How can a binder grip a loop that mixes charged side chains with nonpolar prolines and methionines? Charges need partners when buried, while nonpolar groups need close-fitting cover. This site on a Nocardia PemK/MazF family toxin, from a type II toxin-antitoxin system, presents such a loop beside a patch of strands.

Target: MKRGEVWTCAPMRPSGEPMPGRRPVIVVSDTSVIDSPYRWLHVVPLHDSDPGHLLATKTAHGWANALEIHPVYRPWLTEAVGALTEHEAESLDARLRATVGL

Starting antibody Fv: VH: QVQLQESGPGLVKPSETLSLTCAVSGYSINSDAFLGWIRQPPGKGLEWIGSIFILGQTFYNPSLKSRVTISVDTSKNQFSLKLSSVTAADTAVYYCAGDYLDNPDSDNWGQGTLVTVSS VL: QSVLTQPPSVSAAPGQKVTISCSGSSSNAGIYAVSWYQQLPGTAPKRLIYDSNKRSSGIPDRFSGSKSGTSATLGITGLQTGDEADYYCGTYNSNDVLVFGGGTKLEIK

Here is the predicted structure of the unmutated complex.
């Protein structure tokens, strides 16, 4: 798993029981967190439609809204389905920096 | 324990908008939860109306989709239902319900509120 | 079809046992756990079973749930007159829609 990869997020209970809301997400945690045993990662969900504002990035996998930075458990990330291009990743990174004031 | 309570008008005129609010206590709506509305026409079964899922995703019953909006007010820890263009067929008991990933014992239903659509 | 099928009614005497079936499909109960709800006359539904086989808090162990493949079963032993109610199964489907069975009326005779 690497930052900028697109994964299927499949929510589940602590018991492992599957829950609804399966969707593609972009992994945006820092590499040091991704490479650690820490079980919590930050993602940006992908949507089928344009959210209609400047903090949205169009990607080949859908629309990423930088206002929607969401924590998920690492086990919810079940399958790698792709990755952002360099241009898409740069566009999202700029919007994430603007969103959190960095 | 999580508790849910419906509130809103019990009588709505045909063609108007049915508007209900669910107040949630003992749980933050900002947490990972599936929050939804279910209705039950008198003497009939349960019909799911729509839900807000984890990561902000919303789903609506296809038969109601064009008339339904579900929204969240995190500052009041409430979520709401709007059903537009109502008819007598929308007369039912309306329930709010939650299913919480970290606390599955808290999948609670509100007590329900009867909404009658009549002139 | 994303329907959960339940028998319209079941009946038994006090002290006996019943099972209530919930027949789903690979697109709903085959993916997701099944919940069971009791609705006493004039009241809101109350969840008895979550995650197919776990009792909600305060639910006595004479209520049990199981799931095999695409079908789920609610078992009730030691039947009491207060168990006379409508029982619903519910699950999600592959489109994340919440689906309920048509309900089963339990009559205690």

HC and LC mark the binder's heavy and light chains, each numbered sequentially; residues without a chain label belong to the target. All structures and changes in binding here are computed, not measured. Each variant is compared with the baseline, the best design so far.

## Variant 1: HC 32

What does D to G at HC position 32, in CDR-H1, do?

Result: It underperforms badly in silico. HC D32 only grazes W76, yet the variant cannot be placed reliably. That slight contact does not explain the loss; glycine may loosen the binder's loop.

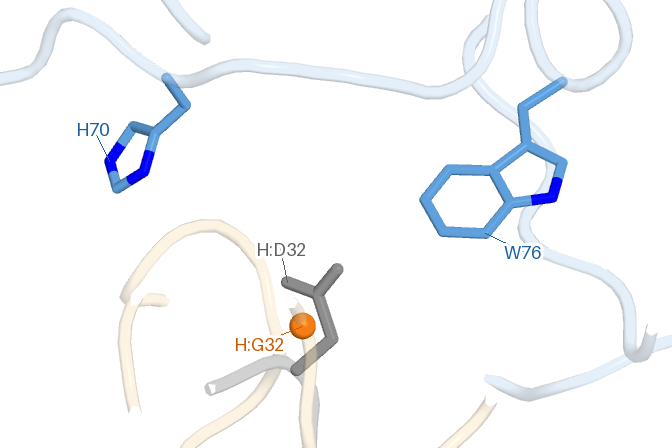
D to G at HC 32 near H70 and W76, with the old side chain gray, the new orange and target residues blue. Here and below, any dashes link polar atoms that lie close in one sampled model; only those that persist from model to model count as bonds in the text.

## Variant 2: LC 32

How does Y to F at LC position 32, in CDR-L1, fare?

Result: In silico, it underperforms by far. LC Y32 lies against P18, M19 and P20, whereas phenylalanine leaves the binding geometry uncertain. The missing hydroxyl seems important, although no hydrogen bond to the target accounts for this.

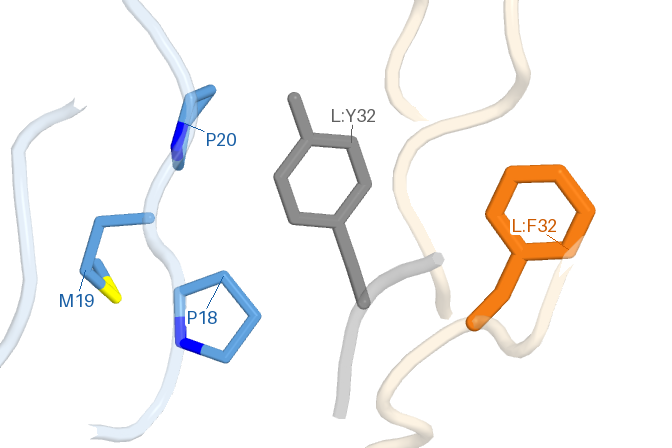
Y to F at LC 32, overlaid on the baseline beside P18, M19 and P20.

## Variant 3: LC 51

What follows from D to L at LC position 51, in CDR-L2?

Result: The variant greatly underperforms in silico. LC D51 forms a salt bridge with R13 and touches E17. Leucine cannot pair with arginine's charge, which may be why no dependable complex emerges.

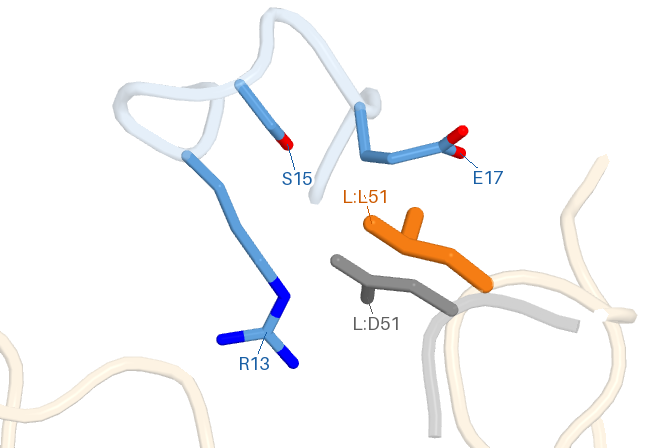
D to L at LC 51, overlaid on the baseline beside R13, S15 and E17.

## Variant 4: HC 99

Does D to N at HC position 99, in CDR-H3, matter?

Result: It underperforms sharply in silico. HC D99 also forms a salt bridge with R13. Asparagine keeps the shape without the charge, and the binder's placement becomes doubtful, suggesting that the charge contributes.

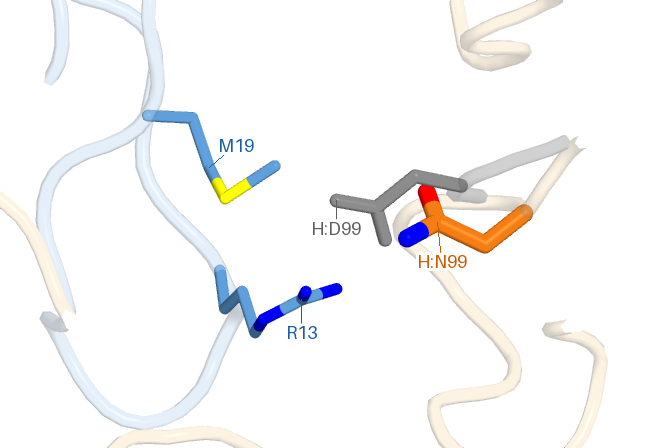
D to N at HC 99, overlaid on the baseline beside R13 and M19.

## Variant 5: HC 54

What happens with I to G at HC position 54, in CDR-H2?

Result: This substitution underperforms heavily in silico. HC I54 rests on the rings of P11 and W76. Glycine yields no convincing arrangement, plausibly because that nonpolar cover disappears.

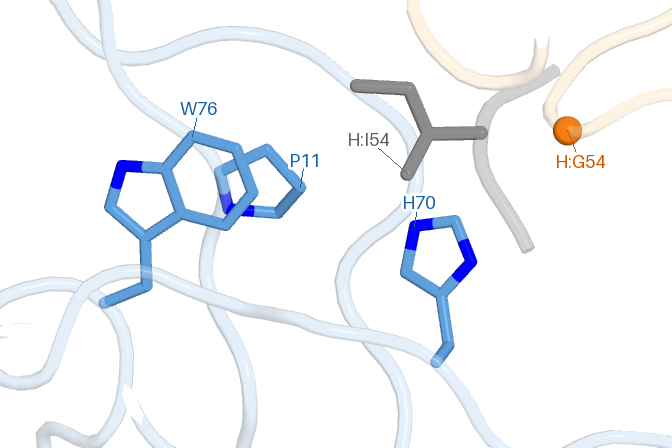
I to G at HC 54, overlaid on the baseline beside P11, H70 and W76.

## Variant 6: HC 104

How does P to Y at HC position 104, in CDR-H3, compare?

Result: It underperforms in silico. HC P104 packs against R13; tyrosine meets P14 instead, while LC A33 gains contact with E17. These additions apparently do not make up for losing the proline.

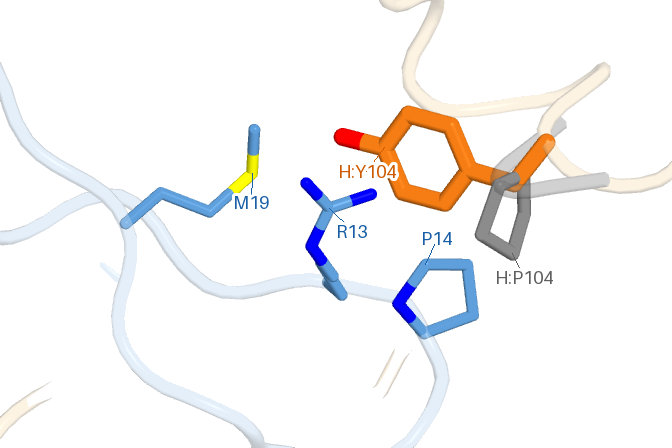
P to Y at HC 104, with R13, P14 and M19.

## Variant 7: LC 32

What about Y to K at LC position 32?

Result: Lysine underperforms by a wide margin in silico, with no trustworthy fit. A flexible, charged chain probably covers P18, M19 and P20 less well than tyrosine's flat ring.

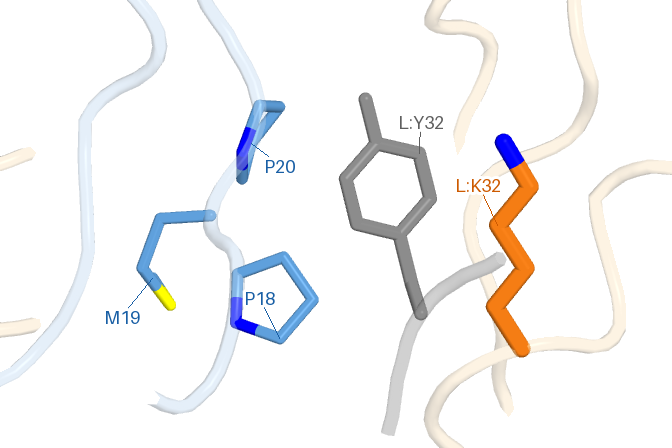
Y to K at LC 32, overlaid on the baseline beside P18, M19 and P20.

## Variant 8: HC 101

What is the effect of L to Y at HC position 101, in CDR-H3?

Result: The variant underperforms severely in silico. HC L101 nestles against M19 and W76, while tyrosine's contacts cannot be assigned with confidence. Its larger ring may not fit there.

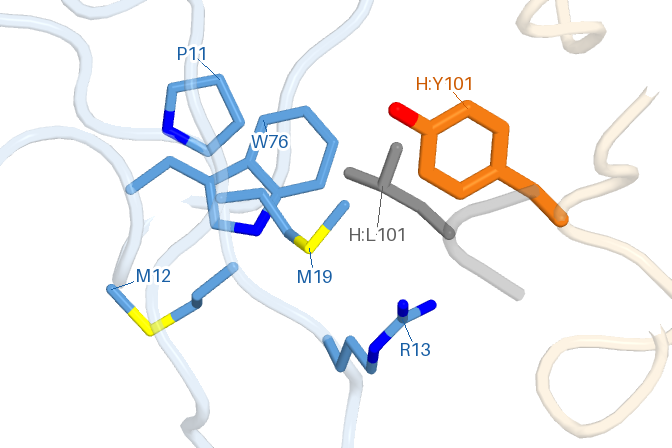
L to Y at HC 101, overlaid on the baseline near M19 and W76.

## Variant 9: LC 32

Where does Y to L at LC position 32 lead?

Result: It also greatly underperforms in silico, leaving the complex ill-defined. Given the phenylalanine and lysine results, covering P18, M19 and P20 appears to call for both ring and hydroxyl.

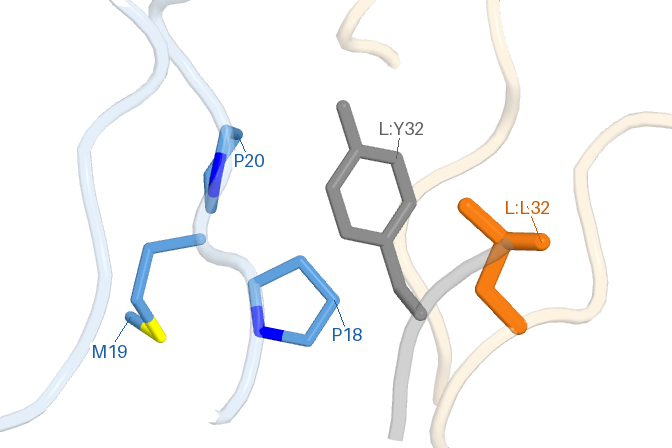
Y to L at LC 32, overlaid on the baseline beside P18, M19 and P20.

## Variant 10: HC 101

How does L to P at HC position 101 turn out?

Result: In silico, proline underperforms drastically, and no reliable binding mode appears. It may distort CDR-H3 as well as give up leucine's reach to M19 and W76.

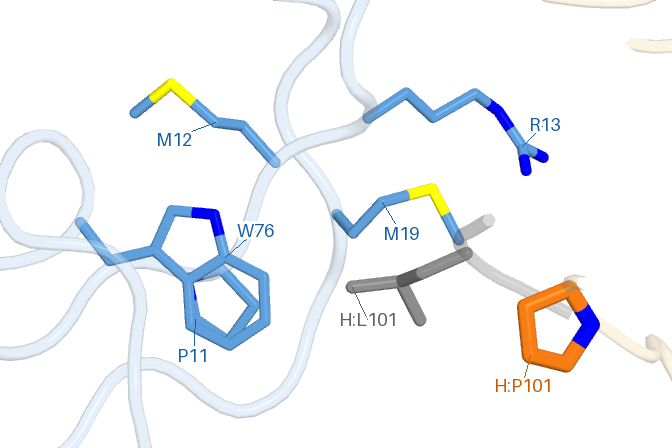
L to P at HC 101, overlaid on the baseline near M19 and W76.

## Variant 11: HC 55

What does L to F at HC position 55, in CDR-H2, change?

Result: It outperforms the baseline in silico and is carried forward. Phenylalanine keeps leucine's contacts with R23, P45 and H70 and adds C9 and V72. The broader ring likely fills this partly nonpolar patch on the strands more completely.

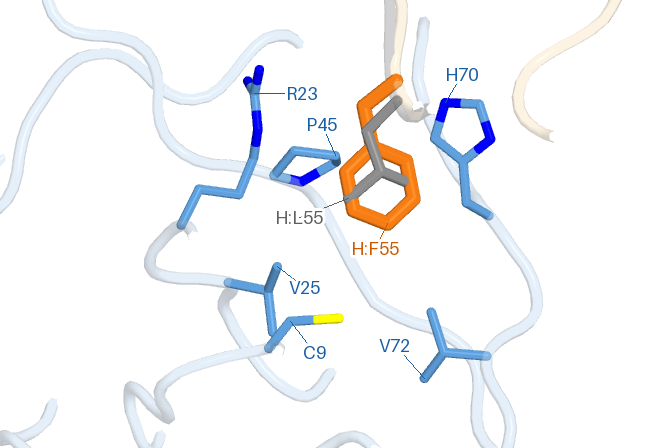
L to F at HC 55, with C9, R23, V25, P45, H70 and V72.

## Variant 12: HC 53

Does F to Y at HC position 53, in CDR-H2, make a difference?

Result: It roughly matches the baseline in silico and is not kept. Both rings lie against P20, and tyrosine also reaches G21. The hydroxyl seems tolerated without adding much.

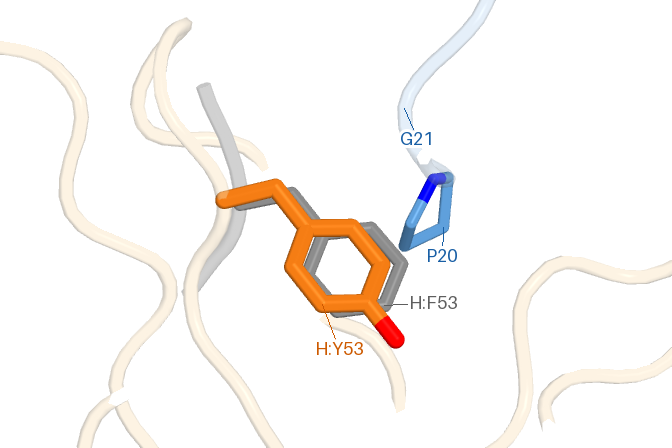
F to Y at HC 53, with P20 and G21.

## Variant 13: HC 101

What comes of L to D at HC position 101?

Result: Aspartate underperforms in silico. Packing with M19 and W76 gives way to a faint touch on P14, and HC P104 loses contact with R13. A short, charged side chain probably suits leucine's nonpolar neighbors poorly.

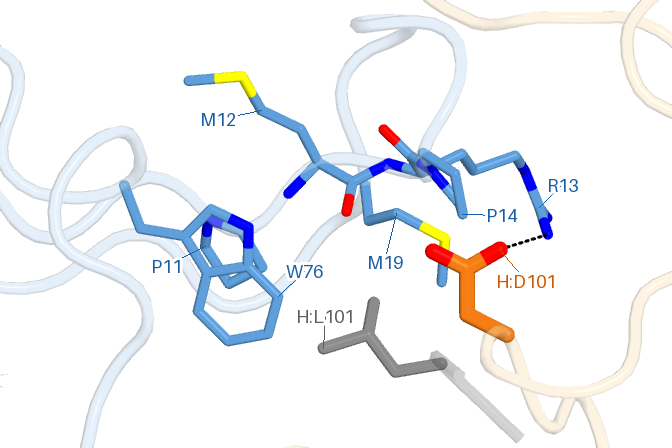
L to D at HC 101, near R13, P14, M19 and W76.

## Variant 14: HC 99

How does D to V at HC position 99 perform?

Result: It underperforms steeply in silico. The salt bridge is gone, and valine merely brushes R13 and M19, presumably leaving the arginine short of a polar partner.

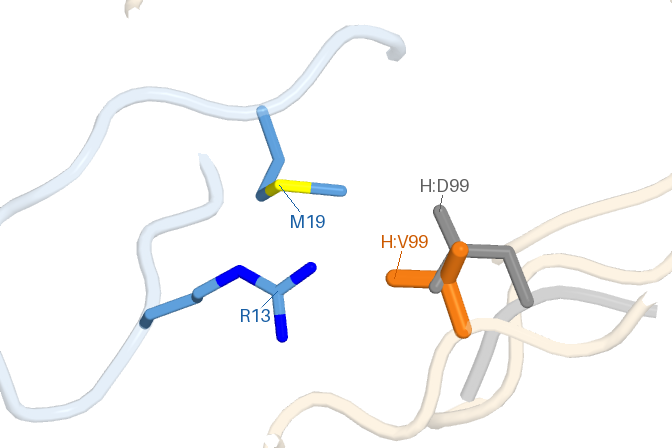
D to V at HC 99, with R13 and M19.

## Variant 15: HC 34

What happens with F to L at HC position 34, in CDR-H1?

Result: The variant outperforms in silico and becomes the baseline. HC F34 contacts M19 and P20, whereas leucine keeps only P20. The contacts alone do not explain the gain; a smaller side chain may let its neighbors settle around the target's loop.

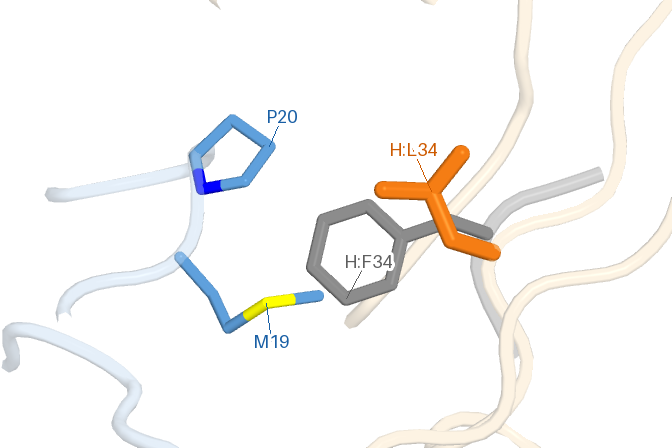
F to L at HC 34, with M19 and P20.

## Variant 16: LC 96

What does D to V at LC position 96, in CDR-L3, do?

Result: It underperforms badly in silico. LC D96 sits against P20 and hydrogen-bonds to the G21 backbone. Valine's side chain cannot make that bond, perhaps explaining why the binder's position becomes uncertain.

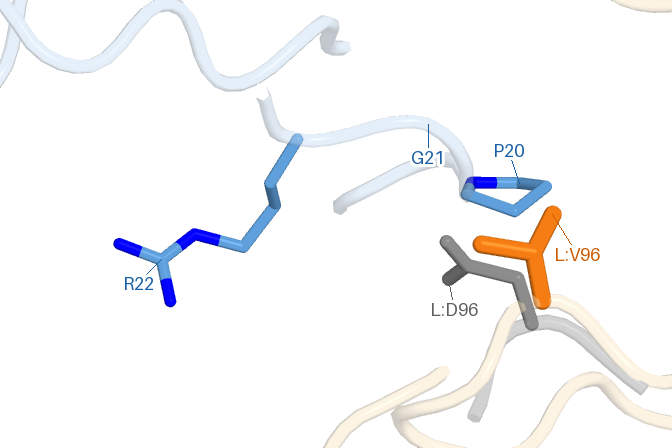
D to V at LC 96, overlaid on the baseline beside P20, G21 and R22.

## Variant 17: HC 99

How does D to S at HC position 99 fare?

Result: Serine underperforms in silico. A hydrogen bond replaces the salt bridge to R13, which now pairs with HC D107. LC D51 loses its own bridge to R13 and a hydrogen bond to S15, and sits near the similarly charged E17. The rearranged network seems to compensate only partly.

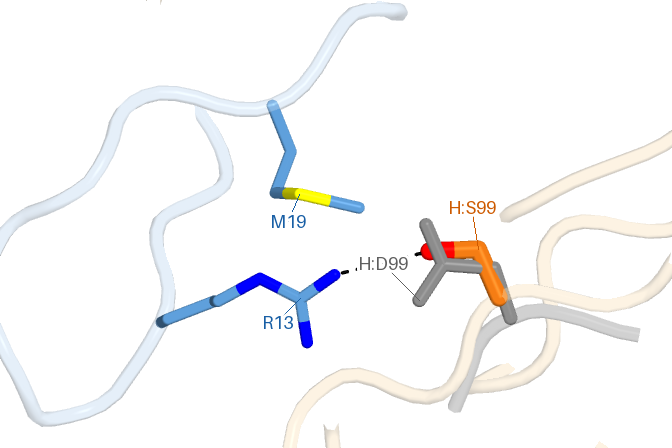
D to S at HC 99, with R13 and M19.

## Variant 18: HC 102

What follows from D to N at HC position 102, in CDR-H3?

Result: In silico it is about level with the baseline, which stays unchanged. HC D102 has no lasting target contact, and asparagine only skims P14. LC R47 no longer sits near the positive R13, with no evident benefit.

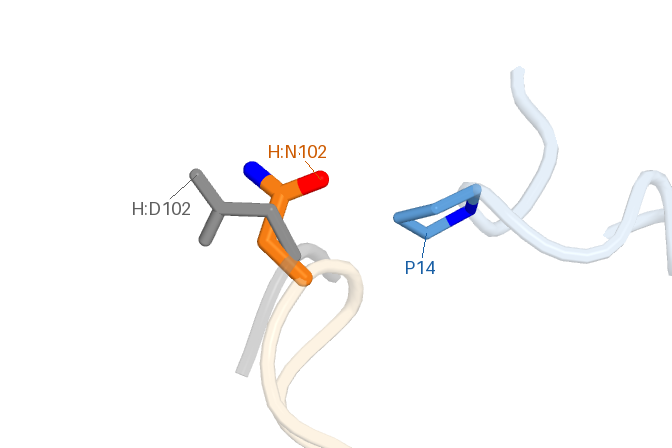
D to N at HC 102, with P14.

## The resulting design

The best design carries two substitutions, L to F at HC position 55 and F to L at HC position 34. It far outperforms the start in silico, and its interface is predicted with moderate confidence.

Final design: VH: QVQLQESGPGLVKPSETLSLTCAVSGYSINSDALLGWIRQPPGKGLEWIGSIFIFGQTFYNPSLKSRVTISVDTSKNQFSLKLSSVTAADTAVYYCAGDYLDNPDSDNWGQGTLVTVSS VL: QSVLTQPPSVSAAPGQKVTISCSGSSSNAGIYAVSWYQQLPGTAPKRLIYDSNKRSSGIPDRFSGSKSGTSATLGITGLQTGDEADYYCGTYNSNDVLVFGGGTKLEIK

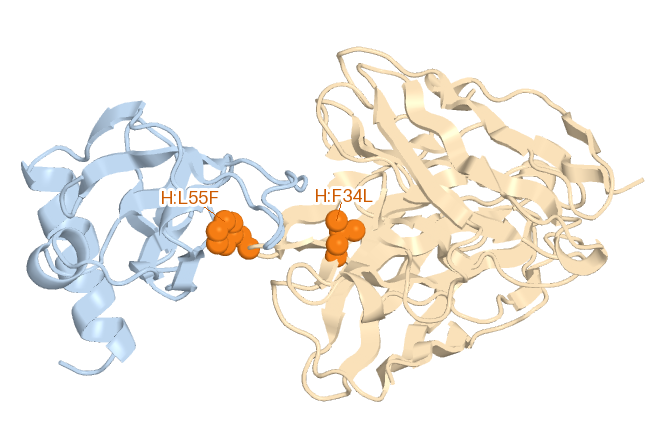
The whole complex, with the target pale blue, the binder pale orange and side chains that differ from the start as orange spheres.

## What this target asks of a binder

Around R13, the predictions favor aspartates at HC 99 and LC 51 to pair with the charge, and proline at HC 104 to pack alongside. Along P18 to G21, they favor tyrosine at LC 32, leucine over phenylalanine at HC 34, phenylalanine or tyrosine at HC 53, and aspartate at LC 96 to bond with the backbone. Nonpolar HC I54 and HC L101 cover W76, while HC F55 spreads across the strand patch.

The predictions argue against neutralizing R13's partners, placing glycine at HC 32 or HC 54, putting valine at LC 96, or giving HC 101 a ring or a negative charge. Even a close substitute can be costly, as phenylalanine at LC 32 shows.